Mutating a nanobody against hydrogenase maturation factor HypA

The target was bacterial hydrogenase maturation factor HypA: MHEASIVQSLIDLVRENVPEGSRVRKVHVRVGLLTGISPDSMQFYFEILREGTPCEEADLAVALEPLKAECESCGRQMMLDEPLWLCPHCGGSRLRFANGDELNLSSIEVEDGENLHA

The starting nanobody, numbered sequentially along its chain, was: QVQLQESGGGLVQPGGSLRLSCAASGLILIVNSMSWYRQAPGKERELVATTKSLSGRTQYADSVKGRFTISRDNAKNTVSLQMNSLKPEDTAVYYCNLRDSTIIGSTDYWGQGTQVTVSS

A model of the two together, with the target as the first chain:
């Protein structure tokens, strides 16, 4: 189970990149469907590991990123909410994915309502 | 794929000023830093100034403190380096860098460089 180490790395990334002394209210992450990462397990470990960090009172919002897929047999492009290995249009077995390995911090909300974006 | 484009280099007299600019395009993660490096002939590339996207925290090489100012427009992903009180020792190719961070790793992107020459 890799979720605990990923959550520790997330908290470290937040700590290293917010202004010193910041209190974080919410952390948003985007997670690719091909990572196999469980949002529920991330939530569980976040609540444990946030203690004593700038995130200690923060909520975690985990968004699963849809898969962009192209069937190499029929040429259709599609957005999937789950990994598939058979094309739902033609039954072909050659789906190519353009994404799926995302593990990105997408936004941080800090005390005073300020939202840190790129 | 991130691309960086520097501009603003040139020839200037000692004591003069120049402003470098670097525009980043492509998919850029919210946790990143933008930096200026420089490389003089026969020397290793050295960090000049850096700024972080989220905190805005800056750091400078000792040799340029008080003379150079890094600034960043996060909405445009553009970083600038204001160089005042230029010295012949500042002569170098200046490179823009963007360092992009995911939860588990980071990637460096580099511009092609812009020449700054400080000469009488």
């Amino acid at each position: 189970m890799h979720e605990a180490s990923i959550v520790q790395s997330l908290i470290d990334l937040v700590r290293e990149n917010v202004p010193e002394g910041s209190r974080v209210r919410k952390v948003h992450v985007r997670v690719g469907l091909l990572t196999g990462i469980s949002p529920d397990s991330m939530q569980f470990y976040f609540e444990i590991l946030r203690e004593g960090t700038p995130c200690e009172e923060a909520d975690l919002a985990v968004a699963l990123e849809p898969l962009k897929a192209e069937c190499e047999s029929c040429g259709r492009q599609m957005m999937l909410d789950e990994p598939l290995w058979l094309c739902p249009h033609c039954g072909g077995s050659r789906l190519r994915f353009a994404n799926g390995d995302e593990l990105n911090l997408s936004s941080i909300e800090v005390e005073d309502g300020e939202n840190l974006h790129a | 794929q991130v691309q960086l484009q520097e501009s603003g280099g040139g020839l200037v007299q000692p004591g003069g000023s120049l402003r470098l600019s670097c525009a980043a395009s492509g998919l850029i993660l919210i946790v990143n830093s933008m930096s200026w490096y420089r490389q003089a002939p026969g020397k290793e590339r050295e960090l000049v100034a850096t700024t972080k996207s989220l905190s805005g925290r800056t750091q400078y090489a000792d040799s340029v403190k008080g003379r150079f100012t890094i600034s960043r427009d996060n909405a445009k992903n553009t970083v600038s380096l204001q160089m005042n009180s230029l010295k012949p020792e500042d002569t170098a190719v200046y490179y823009c860098n963007l360092r992009d961070s995911t939860i588990i790793g980071s990637t460096d992107y580099w511009g092609q460089g812009t020449q700054v020459t400080v000469s009488s």

All structures and outcomes were computed predictions, not measurements.

The first variant changed binder Thr102 to Asp and Ile103 to Phe, both in CDR3. Its predicted affinity decreased sharply, so the starting design remained the current lead. Thr102 had only grazed the target, but Ile103 had nestled among target Ile6, Ser9, Leu10, Leu103 and Asn104, with a backbone hydrogen bond to target Leu103. The variant could not be placed reliably, perhaps because a ring fitted this largely hydrophobic site poorly.

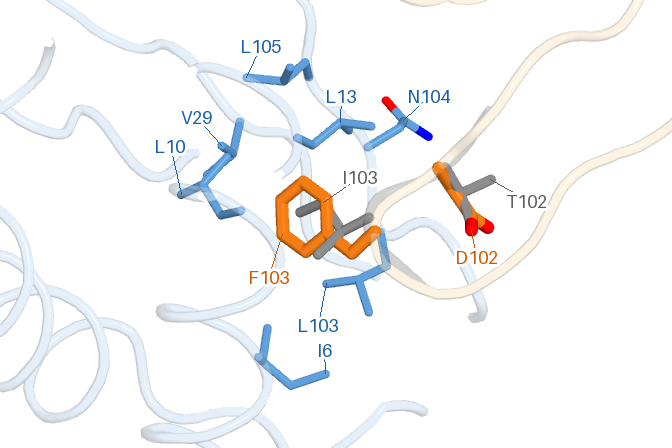
Binder Ile103 to Phe and Thr102 to Asp near target Ile6, Leu10 and Leu103, with old side chains gray, new ones orange and target residues blue. Here and below, any dashes link polar atoms that lie close in one sampled model; the discussion ignores those that don't recur across predictions.

Binder Leu29 to Phe in CDR1, Lys52 to Phe in CDR2 and Ile103 to Gln were predicted to give much looser binding than the current lead. No dependable complex emerged. Burying a polar amide in place of Ile103 may have been costly.

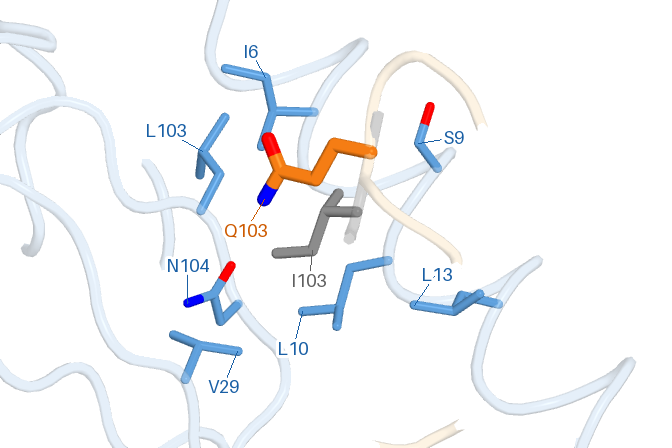
Binder Ile103 to Gln, laid onto the earlier design's pose, near target Ile6, Leu10 and Leu103.

Relative to the current lead, binder Ile30 to Thr, Arg57 to Leu and Gly105 to Ser were predicted to favor complex formation, and all were kept. In CDR1, Ile30 had touched target Leu105, Ser106, Ser107, His117 and Ala118, whereas threonine retained only Ser106. Positions 57 and 105 made no consistent contact before or after, although binder Leu54 gained target Ile108. The contacts did not readily explain the gain.

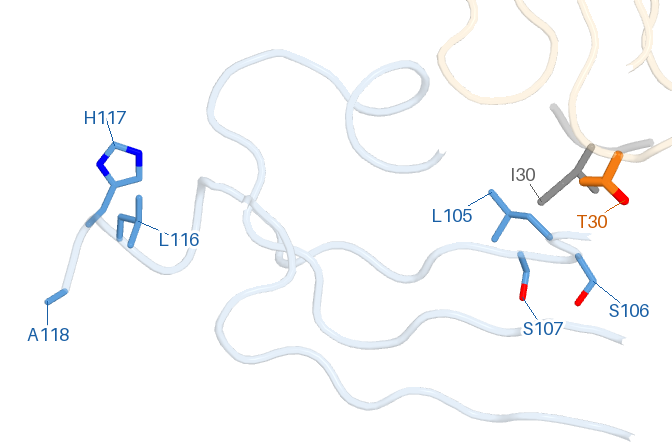
Binder Ile30 to Thr near target Leu105, Ser106 and His117.

When Leu29 to Ser, Val31 to Ile and Arg99 to Leu were put into the binder, predicted affinity fell. Positions 29 and 99 had contributed little contact. In CDR1, Val31 had bridged target Leu13 and Leu105, but isoleucine kept only Leu105, suggesting that the longer side chain sat less well.

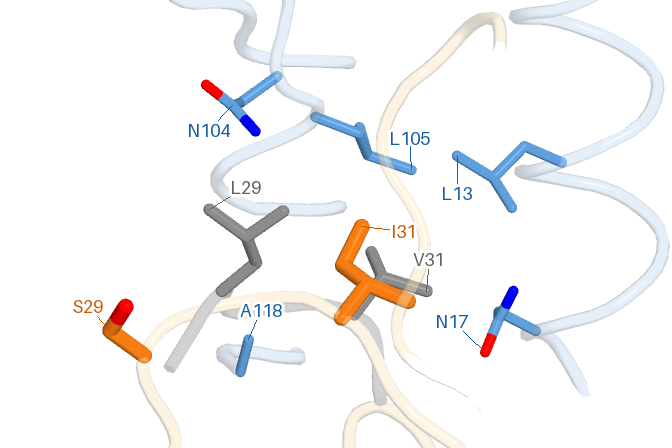
Binder Val31 to Ile and Leu29 to Ser near target Leu13, Asn104 and Leu105.

With binder Ser55 to Ala and Ile103 to Trp, computed affinity decreased greatly. Ser55 had merely brushed target Asn17, while Ile103 lay between the target's helix and strands. The binding geometry became uncertain, plausibly because tryptophan was too bulky for that space.

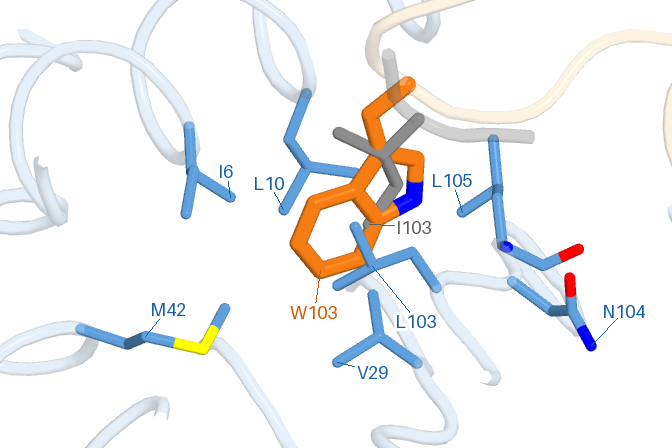
Binder Ile103 to Trp near target Ile6, Leu10, Val29 and Met42.

Binder Leu29 to Ser and Lys52 to Phe were predicted to tighten binding, and this variant became the current lead. Ser29 made no lasting contact. Lys52 had hydrogen-bonded to the backbone of target Glu16, whereas phenylalanine lay against target Asn17, Val18 and Pro19. The nanobody shifted, bringing its Gln59 to target Pro19 and Glu20 but costing its Ile103 the backbone hydrogen bond. Covering the nonpolar loop residues may have outweighed the losses.

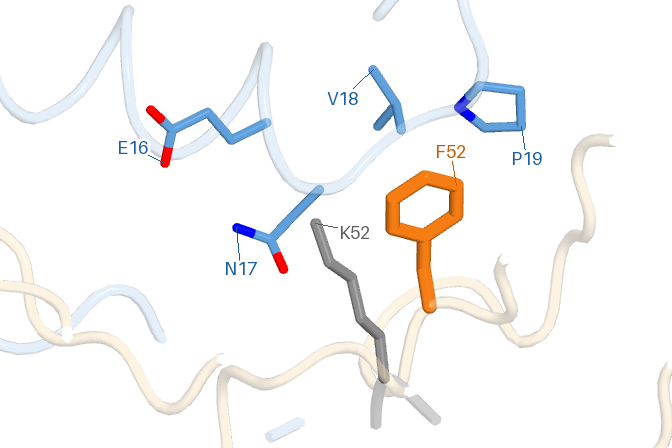
Binder Lys52 to Phe near target Glu16, Asn17, Val18 and Pro19.

Relative to the current lead, binder Phe52 to Trp and Ser55 to Tyr strongly disfavored the modelled complex. Phe52 had rested on the target around Val18, but the variant found no reliable orientation. Two enlarged side chains may have crowded CDR2.

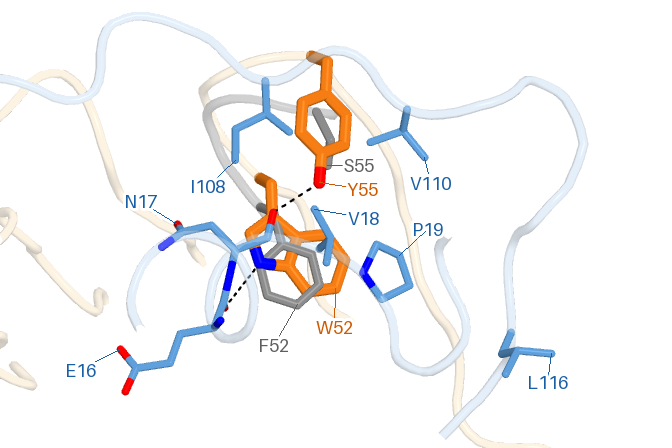
Binder Ser55 to Tyr and Phe52 to Trp near target Asn17, Pro19 and Val110.

When Asn32 to Asp, Ser55 to Gly and Leu57 to Tyr entered the binder, predicted affinity fell steeply. Positions 32 and 55 remained marginal. Leu57 in CDR2, which by now touched target Pro19 and Val110, gave way to a tyrosine that left Val110 and hydrogen-bonded to the backbones of target Glu16 and Val18. The binder moved, and its Phe52 lost target Val18 and Pro19. The new bonds apparently did not repay the lost packing.

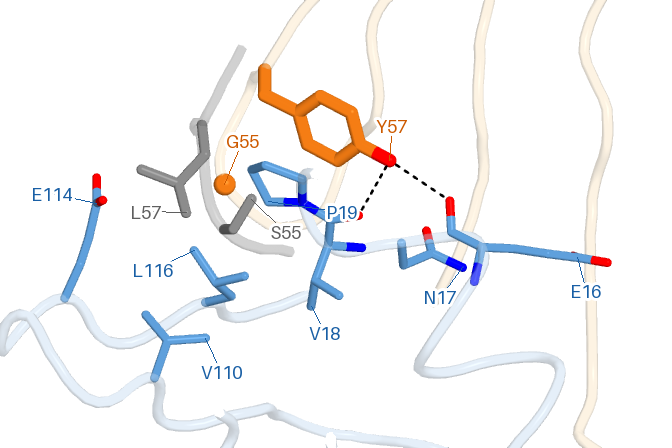
Binder Leu57 to Tyr and Ser55 to Gly near target Glu16, Val18, Pro19 and Val110.

The variant with binder Phe52 to Leu and Leu54 to Tyr was expected to bind far more loosely than the current lead. It altered both the ring beside target Pro19 and the CDR2 leucine against target Leu105 and Ile108. Its placement was too uncertain to show which mattered.

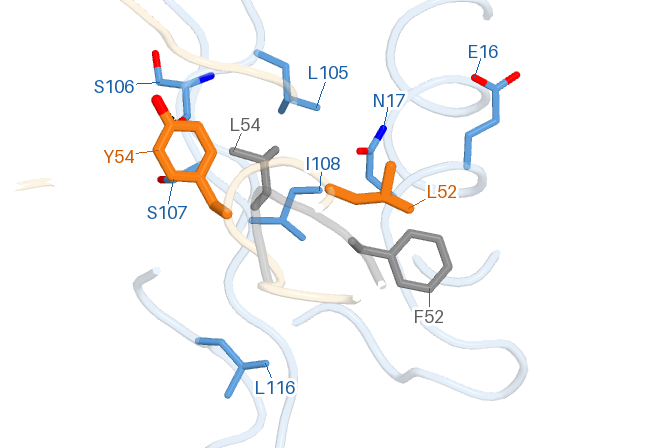
Binder Leu54 to Tyr and Phe52 to Leu near target Asn17, Leu105 and Ile108.

Binder Leu57 to Ile and Arg99 to Lys were predicted to disfavor complex formation strongly. Lys99 in CDR3 formed a salt bridge with target Glu16, which arginine had scarcely reached. However, Ile57 kept target Pro19 without Val110, and binder Gln59 lost its hydrogen bond to target Glu20. Leucine's shape may have mattered more than an added charge pair.

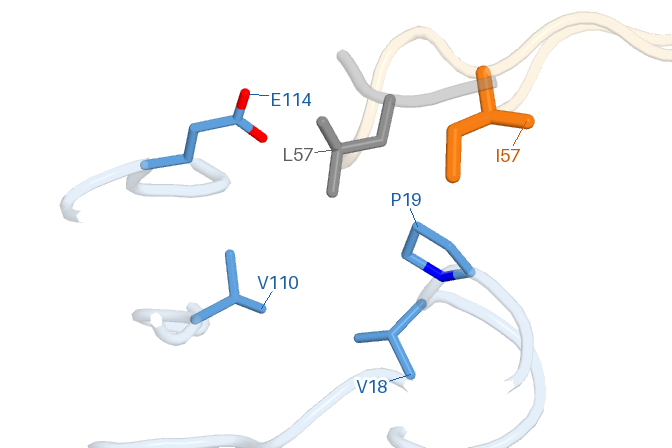
Binder Leu57 to Ile near target Pro19 and Val110.

With binder Phe52 to Lys and Arg99 to Lys, modelled affinity decreased. Lys52 recovered its hydrogen bond to target Glu16 but did not cover target Val18 and Pro19 as the ring had, and Lys99 made no stable contact. Binder Gln59 also left the loop, so reduced coverage there was a plausible cause.

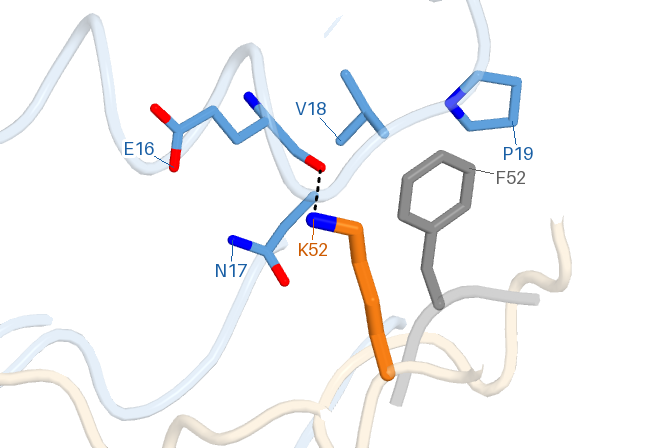
Binder Phe52 to Lys near target Glu16, Asn17, Val18 and Pro19.

Binder Phe52 to Asp, Ser55 to Arg and Leu57 to Ile were predicted to loosen binding greatly. No trustworthy arrangement resulted. Phe52 and Leu57 had both covered target Pro19, and two new charges may have been poorly suited to that nonpolar neighborhood.

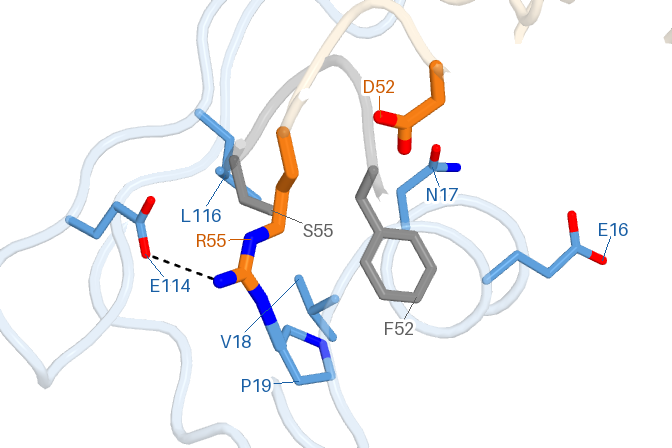
Binder Ser55 to Arg and Phe52 to Asp near target Glu16, Val18 and Pro19.

Relative to the current lead, binder Phe52 to Lys and Ser55 to Phe favored the computed complex, and both were carried forward. Ser55 had only skimmed target Asn17, whereas Phe55 spanned target Val18, Pro19, Ile108 and Val110, a hydrophobic patch joining loop and strand. In the shifted complex, binder Lys52 bonded to the backbone of target Glu16, and binder Leu57 gained target Asn17 and Val18. Because Lys52 had also appeared in a losing variant, the new ring was the likelier contributor, though it was not tested alone.

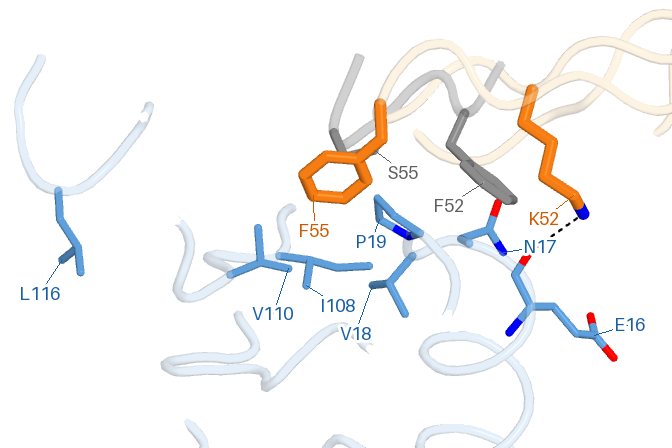
Binder Ser55 to Phe and Phe52 to Lys near target Glu16, Val18, Pro19, Ile108 and Val110.

When Ser29 to Phe and Phe55 to Ser were put into the binder, predicted affinity dropped sharply. Phe29, like serine, hardly reached target Asn104. Ser55 exchanged the whole hydrophobic patch for target Leu116, suggesting that a ring was useful only where it had a surface to cover.

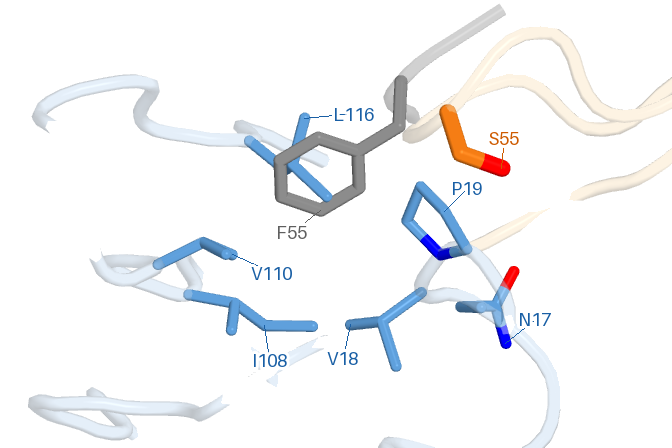
Binder Phe55 to Ser near target Pro19, Ile108, Val110 and Leu116.

With binder Phe55 to Asp and Ile103 to Leu, computed affinity decreased greatly, and the nanobody could not be positioned with confidence. Both main hydrophobic contacts had changed at once. A carboxylate probably suited the patch around target Val110 poorly, and the effect of leucine's different branching could not be separated.

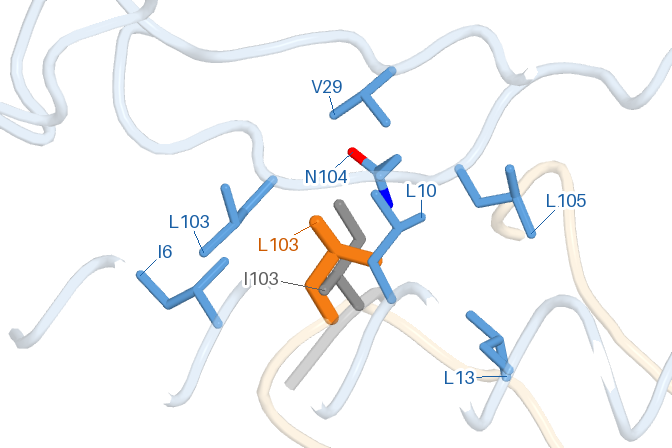
Binder Ile103 to Leu near target Ile6, Leu10, Val29 and Leu103.

Binder Thr102 to Glu and Ile104 to Tyr were expected to give much looser binding than the current lead. Position 102 stayed peripheral. In CDR3, Ile104 had lain against target Met1, Ile6 and Leu103, while tyrosine met His2 and Ile6. Either the lost aliphatic packing or the added charge could have been responsible.

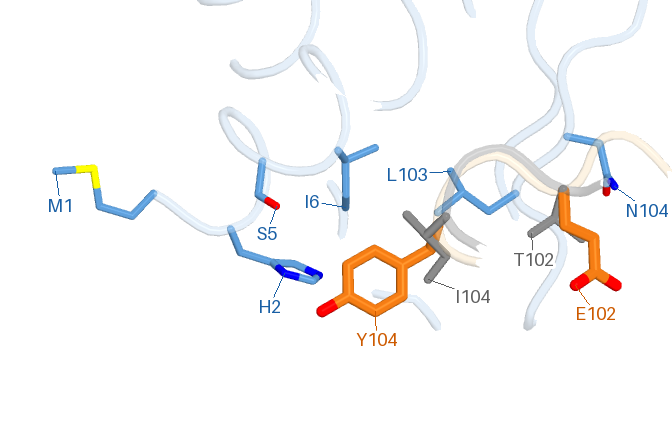
Binder Ile104 to Tyr and Thr102 to Glu near target Met1, His2, Ile6 and Leu103.

Relative to the current lead, binder Leu54 to Ile and Phe55 to Glu strongly disfavored the predicted complex. Position 54 moved from target Ile108 to Asn17, and Glu55 made no persistent contact. Neither now covered the hydrophobic patch, which probably accounted for the decline.

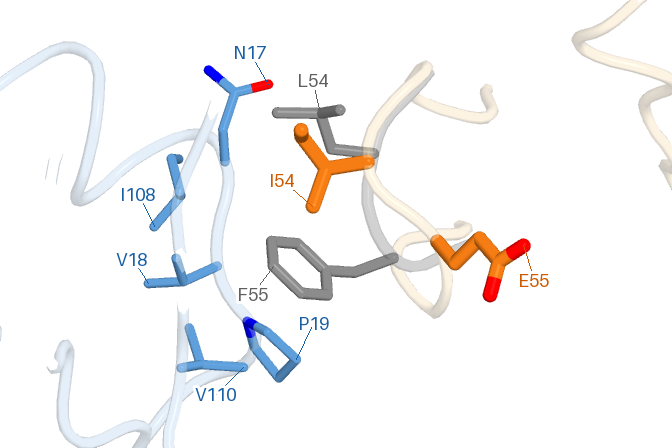
Binder Phe55 to Glu and Leu54 to Ile near target Asn17, Ile108 and Val110.

When the binder received Ser29 to Gly, Val31 to Tyr and Leu54 to Phe, modelled affinity fell steeply. Gly29 made no regular contact. Tyr31 gained a hydrogen bond to target Asn17 but lost target Leu105, while Phe54 spread from target Ile108 along the strand to Leu105. Binder Ile103 also lost target Leu105, hinting that the rings disturbed neighboring packing.

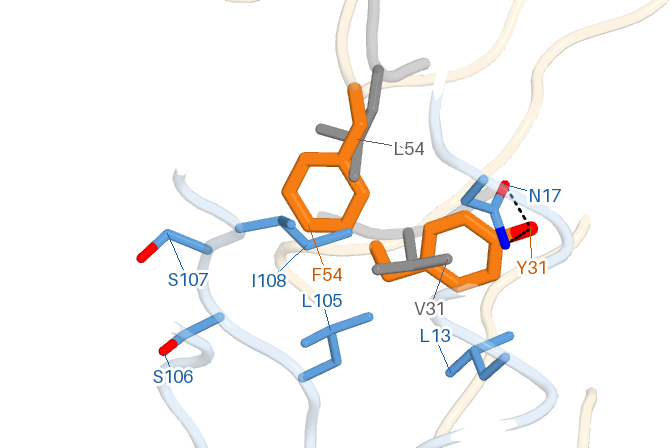
Binder Leu54 to Phe and Val31 to Tyr near target Leu13, Asn17, Leu105 and Ile108.

With binder Thr30 to Ile, Phe55 to Ser and Arg99 to Lys, predicted affinity decreased greatly. Ile30 regained its original contacts around target Ser106 and His117, and position 99 remained unengaged. Ser55 only grazed the target's Asn17 to Pro19 stretch, and binder Leu57 lost its hold there too. The restored CDR1 contacts apparently could not compensate.

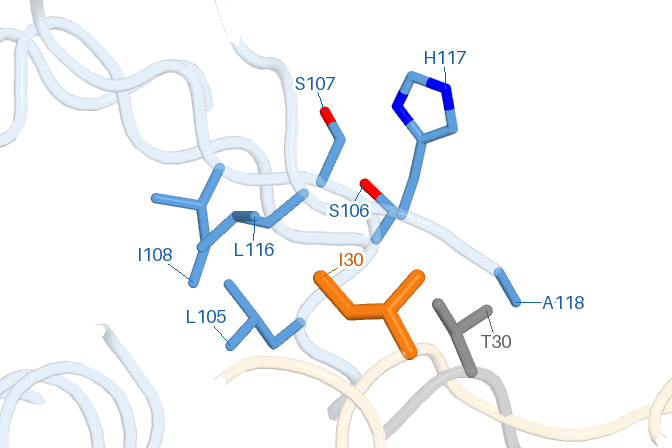
Binder Thr30 to Ile near target Leu105, Ser106, His117 and Ala118.

The best design carried Leu29 to Ser, Ile30 to Thr, Ser55 to Phe, Arg57 to Leu and Gly105 to Ser, with Lys52 restored. Its interface was modelled with confidence, and it was predicted to bind far better than the starting nanobody.

Its sequence was: QVQLQESGGGLVQPGGSLRLSCAASGLISTVNSMSWYRQAPGKERELVATTKSLFGLTQYADSVKGRFTISRDNAKNTVSLQMNSLKPEDTAVYYCNLRDSTIISSTDYWGQGTQVTVSS

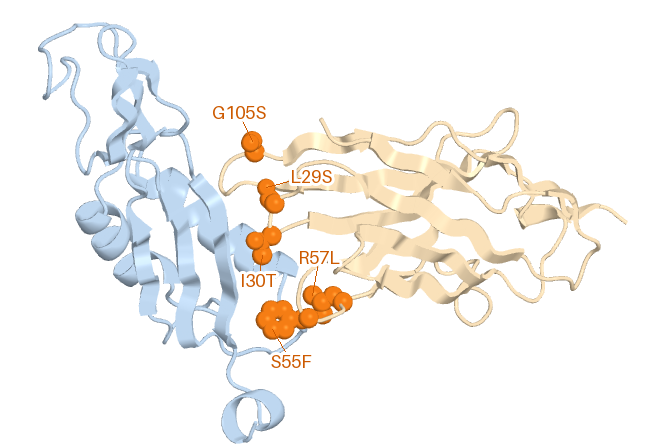
The final complex, with the target pale blue, the binder pale orange and side chains that differ from the start as orange spheres.

The predictions favored a binder that covered two hydrophobic areas of HypA. At one, binder Ile103 sat among target Ile6, Leu10, Val29, Leu103 and Leu105 and made a backbone hydrogen bond, supported by aliphatic Ile104 and compact Val31 of the binder. At the other, they favored phenylalanine at binder position 55 over target Val18, Pro19, Ile108 and Val110, flanked by binder Leu54 and Leu57, with binder Lys52 reaching the backbone of target Glu16. Phenylalanine at 52 had also served while position 55 was serine.

The predictions disfavored variants that replaced binder Ile103, Leu54 or Leu57, enlarged Val31 or Ile104, put an acid at 102, or exchanged Phe55 for a small or charged residue. Because mutations always came in groups, each preference remained an inference. Overall, well-fitted nonpolar side chains fared better than hydrogen bonds or salt bridges gained at the expense of packing.